# Improving a Minibinder Against a Peptidase A2 Domain, One Variant at a Time

The target was a Peptidase A2 domain-containing protein from an unclassified Candidatus Omnitrophota bacterium. Peptidase A2 domains are related to the retroviral aspartic proteases. The binder was a helical minibinder of 63 residues. All structures and binding outcomes described here were computed; none was measured.

Target sequence: MPEEAILKFPYVREVVRDPISKEVGEACRPIIPVRLIHENISCRFLGLIDSGADECTFPGAIAEFLGHNLTRGKARVFTGIGGAVVSYLHQTDLEISGIRFRTNIYYSNEWNKMGFGLLGQAGFFTHFKVTLDHKNKEALLIRNR

Starting design: SMDELIEFAKELGNPEFLKLAEEAKKNNPDENIEIAIFKIMQKLSEKERIRVLYKYPEFFKNR

The two are predicted to dock like this:
């Protein structure tokens, strides 16, 4: 029998308060624990599963911690209302519940204020079949072969 | 562990972070520490969130 593990991750529930009205709301998002590994250095962090993101994106500070020379990676510029944002491509091992694979991650210092990275189409969704169960607030991952 | 969250908060030297870390440990003692840090970061200014991110990886390097 094939032993394909189903990885289960509860959504992260966040109680949010409107700073003006003081009304209390709730945000539940598929943010999961990840480990980023480069050579002999690893960093525990979080990733938001985001099928709308083209790429995986993580803070530039984490790239530097892992020993990447941030700006030597292939640059990609995103433009928007707030101006240009530069990110840099580096190959990094991503590990999720003990499943480790080498993938492409874009790192940006504009992301240093975020407590999570993005798990996007390239680099993540190519490695897992993903079920986002919004009713039960649970993400299920099955490794692609 | 949430005990490590308190240690990190003390090393960070941010009184607001320490207060929120103590509340998080009291209210959610079994929560994943990365998730706890994320939730606290959402309550901080952008400048302080960046400070947390620069300290976070090194503090947990051998933990």

The starting design laid its third and fourth helices across the target. On helix 3, the binder's Phe38 sat among the target's Val12, Glu14, Ile31, Leu46, Gly115 and Phe116, while Glu34 formed a salt bridge with the target's Arg44. On helix 4, Leu53 nestled against the target's Phe45, Pro59, Ala61, Ile62 and Asn112, and Pro57 lay near Cys43 and Phe65. Each variant below was built on the working design, the best one found up to that point, and was compared with it.

## 1. Phe38Tyr with Lys39Ile

Two neighbors on helix 3 changed together. The binder's Phe38 filled a largely hydrophobic area around the target's Ile31, Leu46 and Phe116. Lys39 used its side chain to hydrogen bond to the backbone of the target's Arg13.

Our model estimated that the pair of mutations diminished binding, so the working design stayed as it was. Tyr38 kept its predecessor's neighbors and added hydrogen bonds to the target's Glu14 and Arg29. Ile39 was left only lightly touching Arg13. Isoleucine's side chain cannot hydrogen bond, which may have contributed, but the two mutations were not separated.

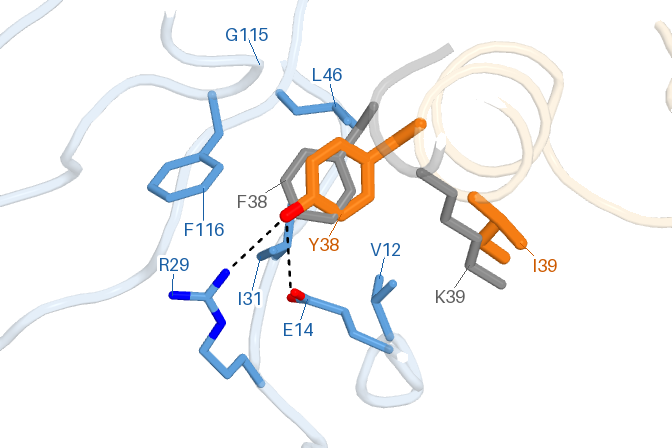
Phe38Tyr and Lys39Ile in close-up, with the old side chains in gray, the new ones in orange, and the target's Val12, Glu14, Arg29, Ile31, Leu46, Gly115 and Phe116 in blue. The close-ups each come from a single predicted structure, whose polar contacts are dashed; only those that persist from model to model count as bonds in the text.

## 2. Phe38Trp

Here position 38 changed alone, from phenylalanine to the larger aromatic tryptophan. The original Phe38 still had the same surroundings, from the target's Val12 and Glu14 across to Gly115 and Phe116.

Against the target, Phe38Trp was predicted to make for a worse binder, and it was not kept. Trp38 met the same target residues as Phe38, so the contacts do not explain the drop. One possibility is that the extra bulk was harder to accommodate.

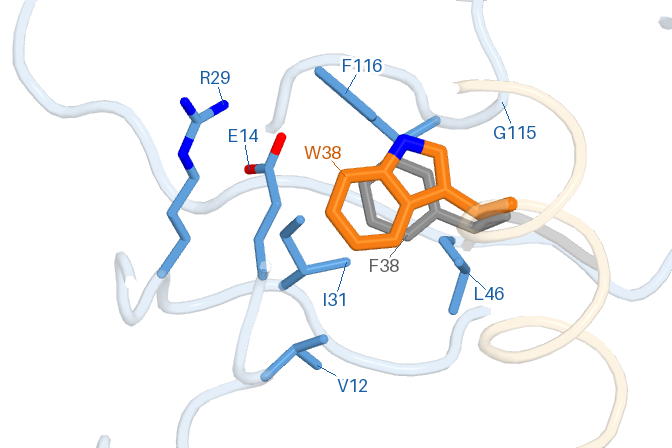
Phe38Trp in close-up beside the target's Val12, Glu14, Arg29, Ile31, Leu46, Gly115 and Phe116.

## 3. Met41Leu

Met41 lay further along helix 3, where its side chain rested against the target's Gly115, in a loop. The mutation exchanged one hydrophobic side chain for a shorter, branched one.

The interaction between the target and the Met41Leu variant was predicted to suffer, and methionine remained in the working design. Leu41 made only slight contact with Gly115, although the binder's Tyr56 picked up a contact with the target's Cys43. Leucine's shorter reach may account for the weaker contact.

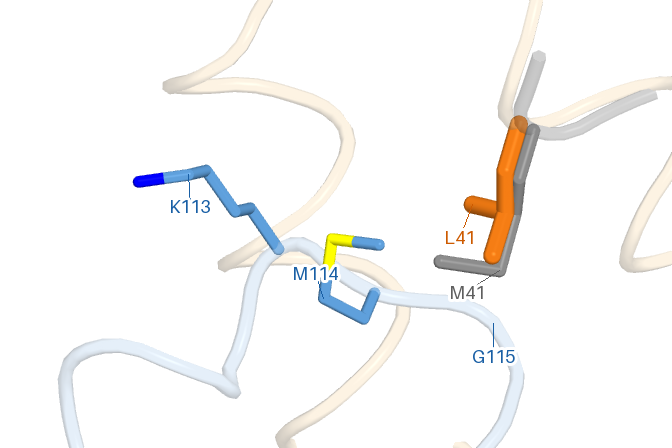
Met41Leu in close-up near the target's Lys113, Met114 and Gly115.

## 4. Pro57Lys with Arg63Glu

Pro57, on helix 4, sat against the target's Cys43 and Phe65. Arg63, at the very end of the chain, was only loosely near the target's Arg44. The pair put a positive charge at 57 and a negative one at 63.

When assessed computationally, this binder was expected to underperform the working design, which did not change. Lys57 kept Phe65 but lost Cys43, and the nearby Glu58 lost its own contact with Phe65. Glu63 gained a hydrogen bond from its backbone to the target's Arg35. A charged lysine probably suits this hydrophobic patch poorly, though the effect of Arg63Glu was not isolated.

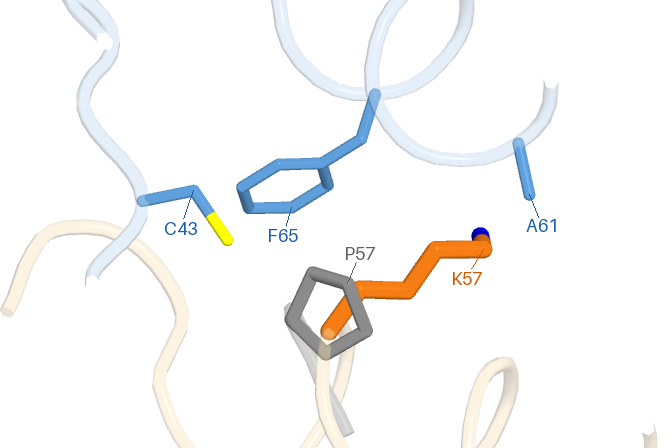
Pro57Lys in close-up with the target's Cys43, Ala61 and Phe65.

## 5. Glu34Asp with Phe38Tyr

Both positions lie on helix 3. Glu34 paired with the target's Arg44 through a salt bridge and also touched Leu46. Phe38 still occupied its hydrophobic surroundings. The mutations shortened the acid by one carbon and gave the aromatic ring a hydroxyl.

Our model estimated that the two mutations together boosted binding, and both were carried forward. Asp34 preserved the salt bridge and the contact with Leu46. Tyr38 gained hydrogen bonds to Glu14 and Arg29 while losing Val12. Those bonds plausibly helped, but they had also formed in the first variant, which was predicted to be worse, so they do not settle the matter.

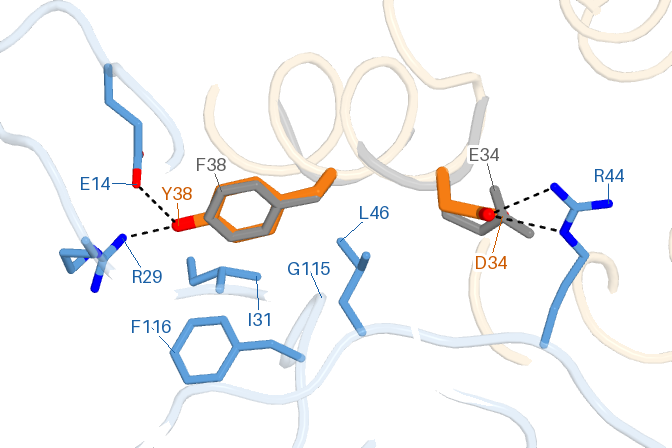
Glu34Asp and Phe38Tyr in close-up with the target's Glu14, Arg29, Ile31, Arg44, Leu46, Gly115 and Phe116.

## 6. Tyr56Gln

Tyr56, on helix 4, lay against the target's Arg44 and Phe45, both on a strand. The mutation replaced its aromatic ring with a smaller, polar amide.

Against the target, Tyr56Gln was predicted to make for an essentially unchanged binder, and the working design kept its tyrosine. Gln56 had no lasting contact with the target. Elsewhere, the binder's Arg49 formed a hydrogen bond to the backbone of Lys113, and Leu53 reached Ile62. These gains may have offset the loss.

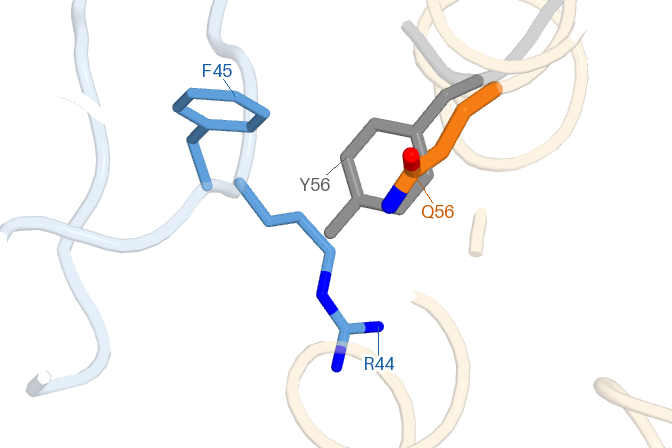
Tyr56Gln in close-up beside the target's Arg44 and Phe45.

## 7. Ile33Thr with Lys39Arg

Ile33, at the start of helix 3, came only marginally close to the target's Arg44. Lys39 held its side-chain hydrogen bond to the backbone of Arg13. One mutation introduced a polar side chain, and the other swapped one positive charge for another.

The interaction between the target and this variant was predicted to be about as strong as before, so neither mutation was adopted. Arg39 kept the bond to Arg13, and Thr33 stayed at the margin. The binder's Glu4, on helix 1, gained a salt bridge with Arg44, with no clear predicted benefit. Arginine probably substituted well because it shares lysine's charge and length.

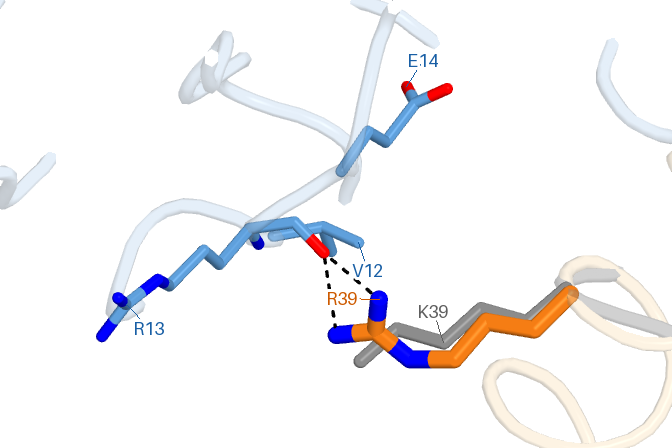
Lys39Arg in close-up with the target's Val12, Arg13 and Glu14.

## 8. Ile35Tyr

Ile35, on helix 3, rested on the target's Val12 and Leu46. The mutation put a larger aromatic side chain with a hydroxyl in its place.

When assessed computationally, the Ile35Tyr binder was expected to perform much like the working design, which kept isoleucine. Tyr35 held both earlier contacts, added Ile31 and Pro33, and formed a hydrogen bond to the backbone of Ile31. Glu58 lost its contact with Phe65. Nothing in the contacts shows clearly why the additions brought no gain.

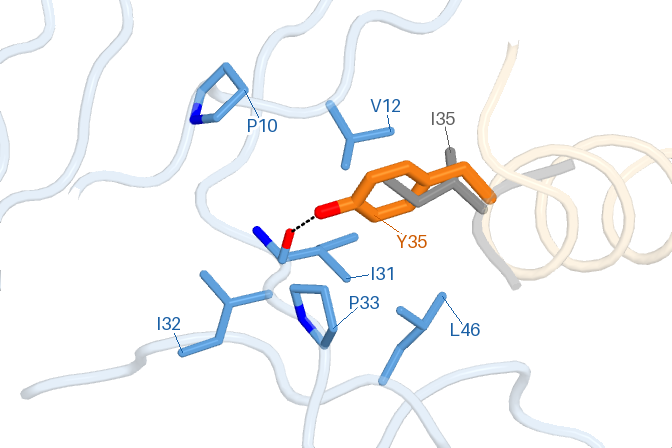
Ile35Tyr in close-up with the target's Pro10, Val12, Ile31, Ile32, Pro33 and Leu46.

## 9. Ile33Thr with Arg63Lys

Ile33 was again on the fringe near Arg44. At the chain's end, the backbone of Arg63 now formed a hydrogen bond to the target's Arg35. The second mutation preserved the positive charge there.

Our model estimated that this pair boosted binding, and both mutations entered the working design. Thr33 stayed marginal, and Lys63 only loosely approached Arg35, Ser42 and Arg44. Glu4 formed a salt bridge with Arg44, but the same bridge had appeared in the seventh variant without a predicted gain. Tyr38 and Lys39 even lost hydrogen bonds, so the contacts leave this improvement unexplained.

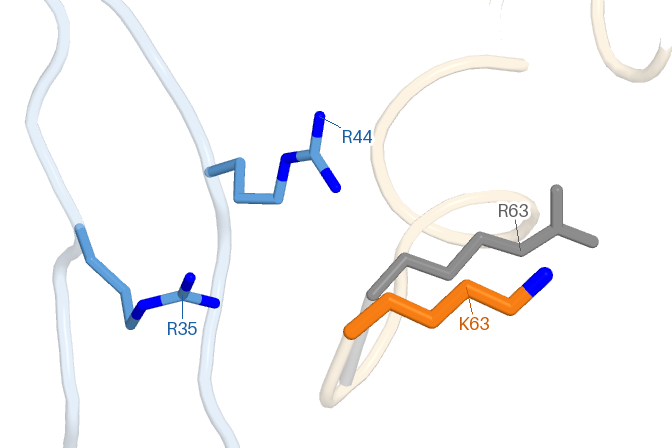
Arg63Lys in close-up with the target's Arg35 and Arg44.

## 10. Pro57Leu

Position 57 changed alone. In the working design Pro57 touched only the target's Phe65, on a helix, from its place on the binder's helix 4. Leucine is also hydrophobic, but its side chain is longer and more flexible.

Against the target, Pro57Leu was predicted to make for a better binder, and it was carried forward. Leu57 met Cys43, Ala61 and Ile62 as well as Phe65. The hydrogen bonds from Tyr38 to Arg29 and from Lys39 to the backbone of Arg13 also returned. The likely reason is that leucine covered more of this hydrophobic patch.

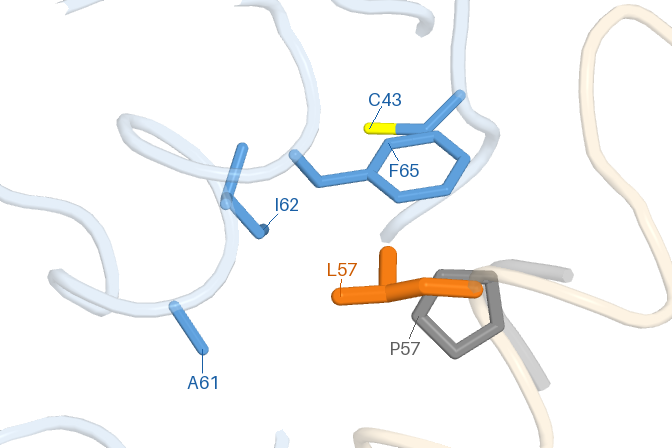
Pro57Leu in close-up with the target's Cys43, Ala61, Ile62 and Phe65.

## 11. Asn32Glu with Lys63Asp

Asn32, in the loop before helix 3, only grazed the target's Pro33. Lys63 formed a hydrogen bond from its backbone to Arg35. Both mutations introduced negative charge.

The interaction between the target and this variant was predicted to be largely unaffected, and the working design was retained. Glu32 made no lasting contact. Asp63 kept the backbone bond and added a salt bridge with Arg44. That arginine already had acidic partners in Glu4 and Asp34, so another may have added little.

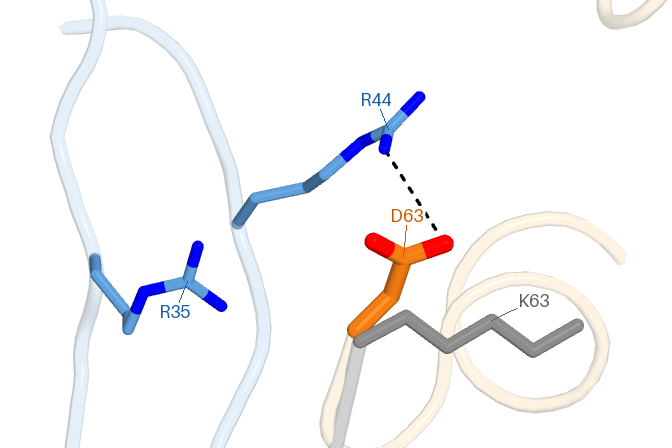
Lys63Asp in close-up with the target's Arg35 and Arg44.

## 12. Lys39Gln with Asn62His

Lys39 was bonded through its side chain to the backbone of Arg13. Asn62, in the tail after helix 4, made hydrogen bonds to the backbone of the target's Ser42 through both its backbone and its side chain.

When assessed computationally, the double variant was expected to perform about as well as the working design, and neither mutation was kept. Gln39 preserved the bond to Arg13, probably because its polar amide can do the same job without a charge. His62 lost its hold on Ser42, with no clear predicted penalty.

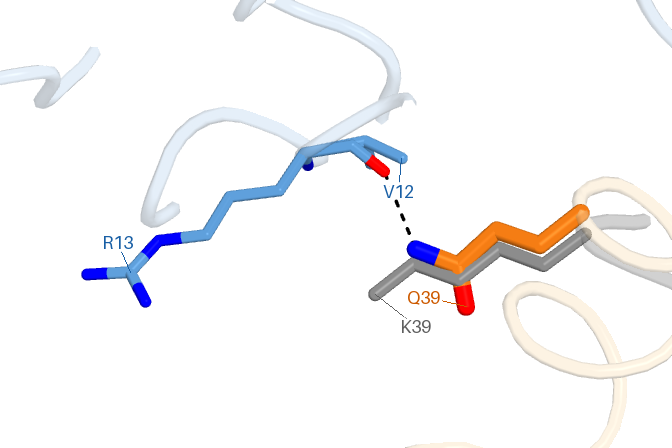
Lys39Gln in close-up with the target's Val12 and Arg13.

## 13. Tyr38Thr with Lys63Gln

Tyr38 contributed hydrogen bonds to Glu14 and Arg29 and touched Ile31, Leu46, Gly115 and Phe116. Lys63 kept its backbone bond to Arg35. The first mutation removed an entire aromatic ring; the second removed a charge.

Our model estimated that the pair did not clearly change binding, so the working design kept Tyr38 and Lys63. Thr38 touched only Leu46 and Gly115, with a hydrogen bond to the backbone of Gly115. Gln63 retained its backbone bond. Met41 regained Gly115, but the contacts do not really explain how so large a loss was tolerated.

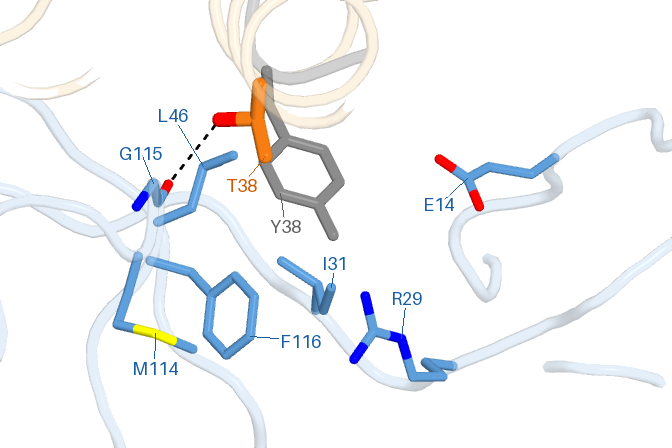
Tyr38Thr in close-up with the target's Glu14, Arg29, Ile31, Leu46, Met114, Gly115 and Phe116.

## 14. Ile35Tyr with Leu57Ser

Ile35 sat on Val12 and Leu46, and Leu57 spanned Cys43, Ala61, Ile62 and Phe65. The variant brought back tyrosine at 35 and put a small, polar serine at 57.

Against the target, this pair was predicted to make for a worse binder, and the working design was unchanged. Tyr35 again added Ile31 and Pro33, but Ser57 reached only Phe65. Since Ile35Tyr alone had been predicted to be neutral in an earlier working design, the lost hydrophobic cover at 57 is the likelier cause, though not a proven one.

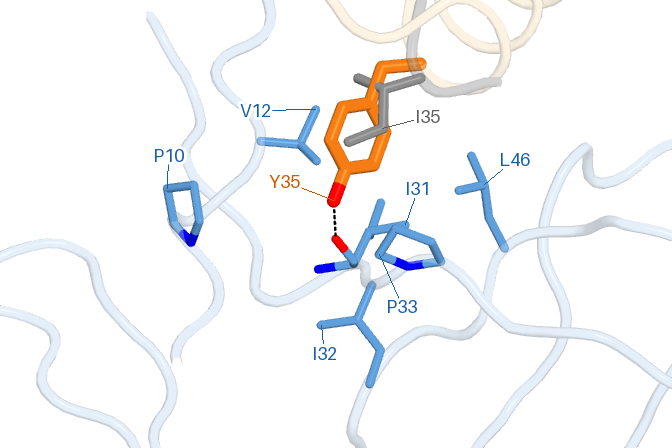
Ile35Tyr in close-up with the target's Pro10, Val12, Ile31, Ile32, Pro33 and Leu46.

## 15. Arg49Lys

Arg49, on helix 4, used its side chain to hydrogen bond to the backbone of the target's Lys113, in a loop. The mutation kept the positive charge but changed the group carrying it.

The interaction between the target and the Arg49Lys variant was predicted to be about the same, and arginine stayed. Lys49 came only loosely near Lys113, while the binder's Glu46 gained a salt bridge with that residue. This attraction between opposite charges may have made up for the lost bond.

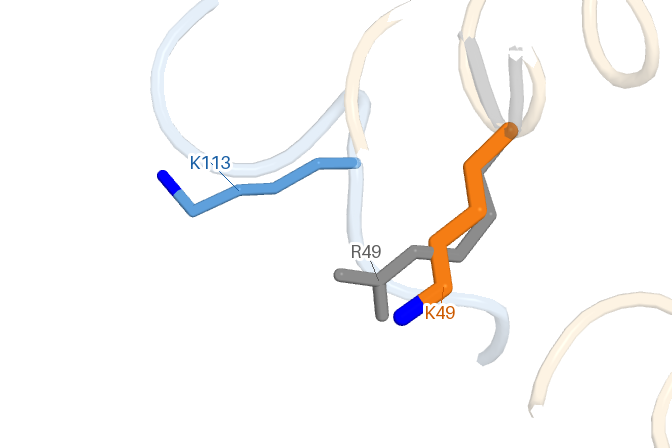
Arg49Lys in close-up beside the target's Lys113.

## 16. Leu53Tyr with Glu58Asp

Leu53, on helix 4, was in contact with the target's Phe45, Pro59 and Asn112. Glu58, on the same helix, lightly touched Phe65. The mutations enlarged the first side chain and shortened the second.

When assessed computationally, this binder was expected to underperform the working design, and both mutations were dropped. Tyr53 kept only Phe45, while Asp58 remained peripheral. Hydrogen bonds from Lys39 and Arg49 were also lost. Tyrosine may have been too bulky for the space leucine had filled, although the pair was never split.

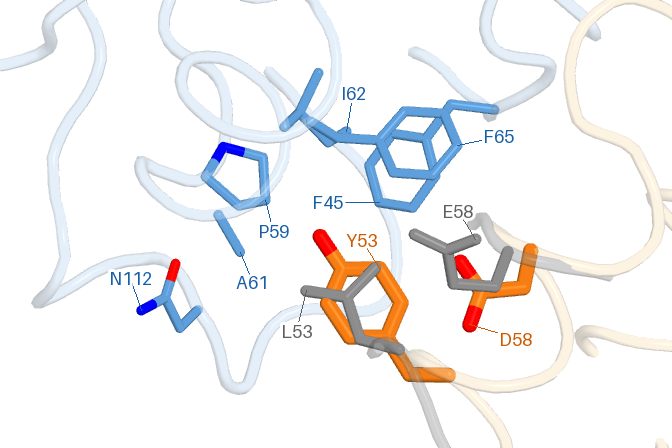
Leu53Tyr and Glu58Asp in close-up with the target's Phe45, Pro59, Ala61, Ile62, Phe65 and Asn112.

## 17. Asn32Tyr with Lys61Ile

Asn32 only brushed Pro33 from its loop. Lys61, just past helix 4, lay along the target's Ile41 and Phe65. Both mutations made the binder more hydrophobic.

Our model estimated that the pair did not noticeably change binding, so the working design carried on without it. Tyr32 settled against Pro33, while Ile61 kept Ile41 but lost Phe65. The binder's Tyr54 took up contact with Phe65 instead. Gains and losses may simply have balanced.

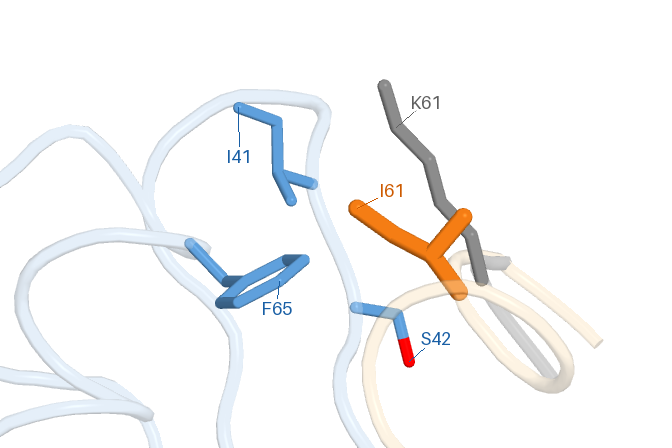
Lys61Ile in close-up with the target's Ile41, Ser42 and Phe65.

## 18. Glu4Gln with Leu57Gln

Glu4, on helix 1, formed a salt bridge with Arg44. Leu57 covered Cys43, Ala61, Ile62 and Phe65 from helix 4. Glutamine replaced both, removing a charge at one site and a hydrophobic side chain at the other.

Against the target, this variant was predicted to make for a worse binder, and neither mutation was kept. Gln4 stayed near Arg44 without the salt bridge, and Gln57 lost Ala61. Both changes gave up chemistry suited to their surroundings, and their shares cannot be separated.

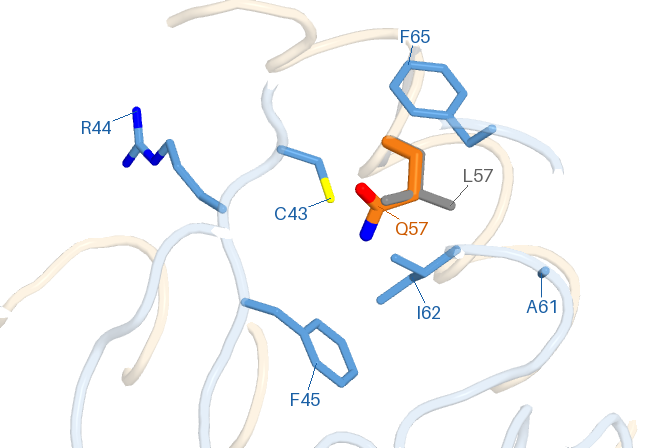
Leu57Gln in close-up with the target's Cys43, Arg44, Phe45, Ala61, Ile62 and Phe65.

## The overall best design

The best design was the one reached with Pro57Leu. It combined Ile33Thr, Glu34Asp, Phe38Tyr, Pro57Leu and Arg63Lys, and was predicted to bind far better than the starting design.

Final design: SMDELIEFAKELGNPEFLKLAEEAKKNNPDENTDIAIYKIMQKLSEKERIRVLYKYLEFFKNK

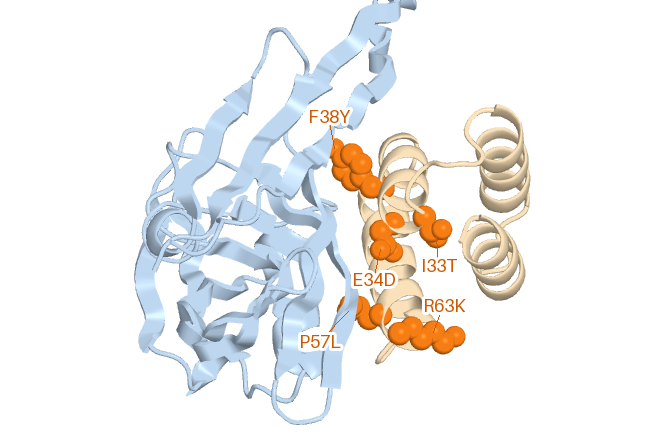
The whole final complex, with the target in pale blue, the binder in pale orange, and the side chains that differ from the start as orange spheres.

## What this target wants from a binder

The predictions favored a hydrophobic side chain at position 57, facing the target's Cys43, Ala61, Ile62 and Phe65. Leucine gave the clearest gain because it was tested alone. Lysine, serine and glutamine all appeared in weaker variants, each alongside another mutation. Leucine also looked preferable at 53, where tyrosine came with a predicted loss, again in a pair.

Near the target's Arg44, the predictions favored acidic residues at 4 and 34, though neither was tested alone. At 39, a side chain able to hydrogen bond to the backbone of Arg13 seemed suitable: lysine, arginine and glutamine looked interchangeable, while isoleucine appeared in a weaker pair.

Position 38 calls for caution. Tyrosine belonged to the best design, tryptophan alone looked worse than phenylalanine, and threonine was tolerated in a pair. Methionine looked better than leucine at 41. Positions 35, 49 and 56 each accepted the one single replacement tried, so they seem to offer more freedom.

Overall, the predictions favor covering the hydrophobic patch, meeting Arg44 with negative charge, and avoiding polar side chains at 57 or added bulk at 38 and 53.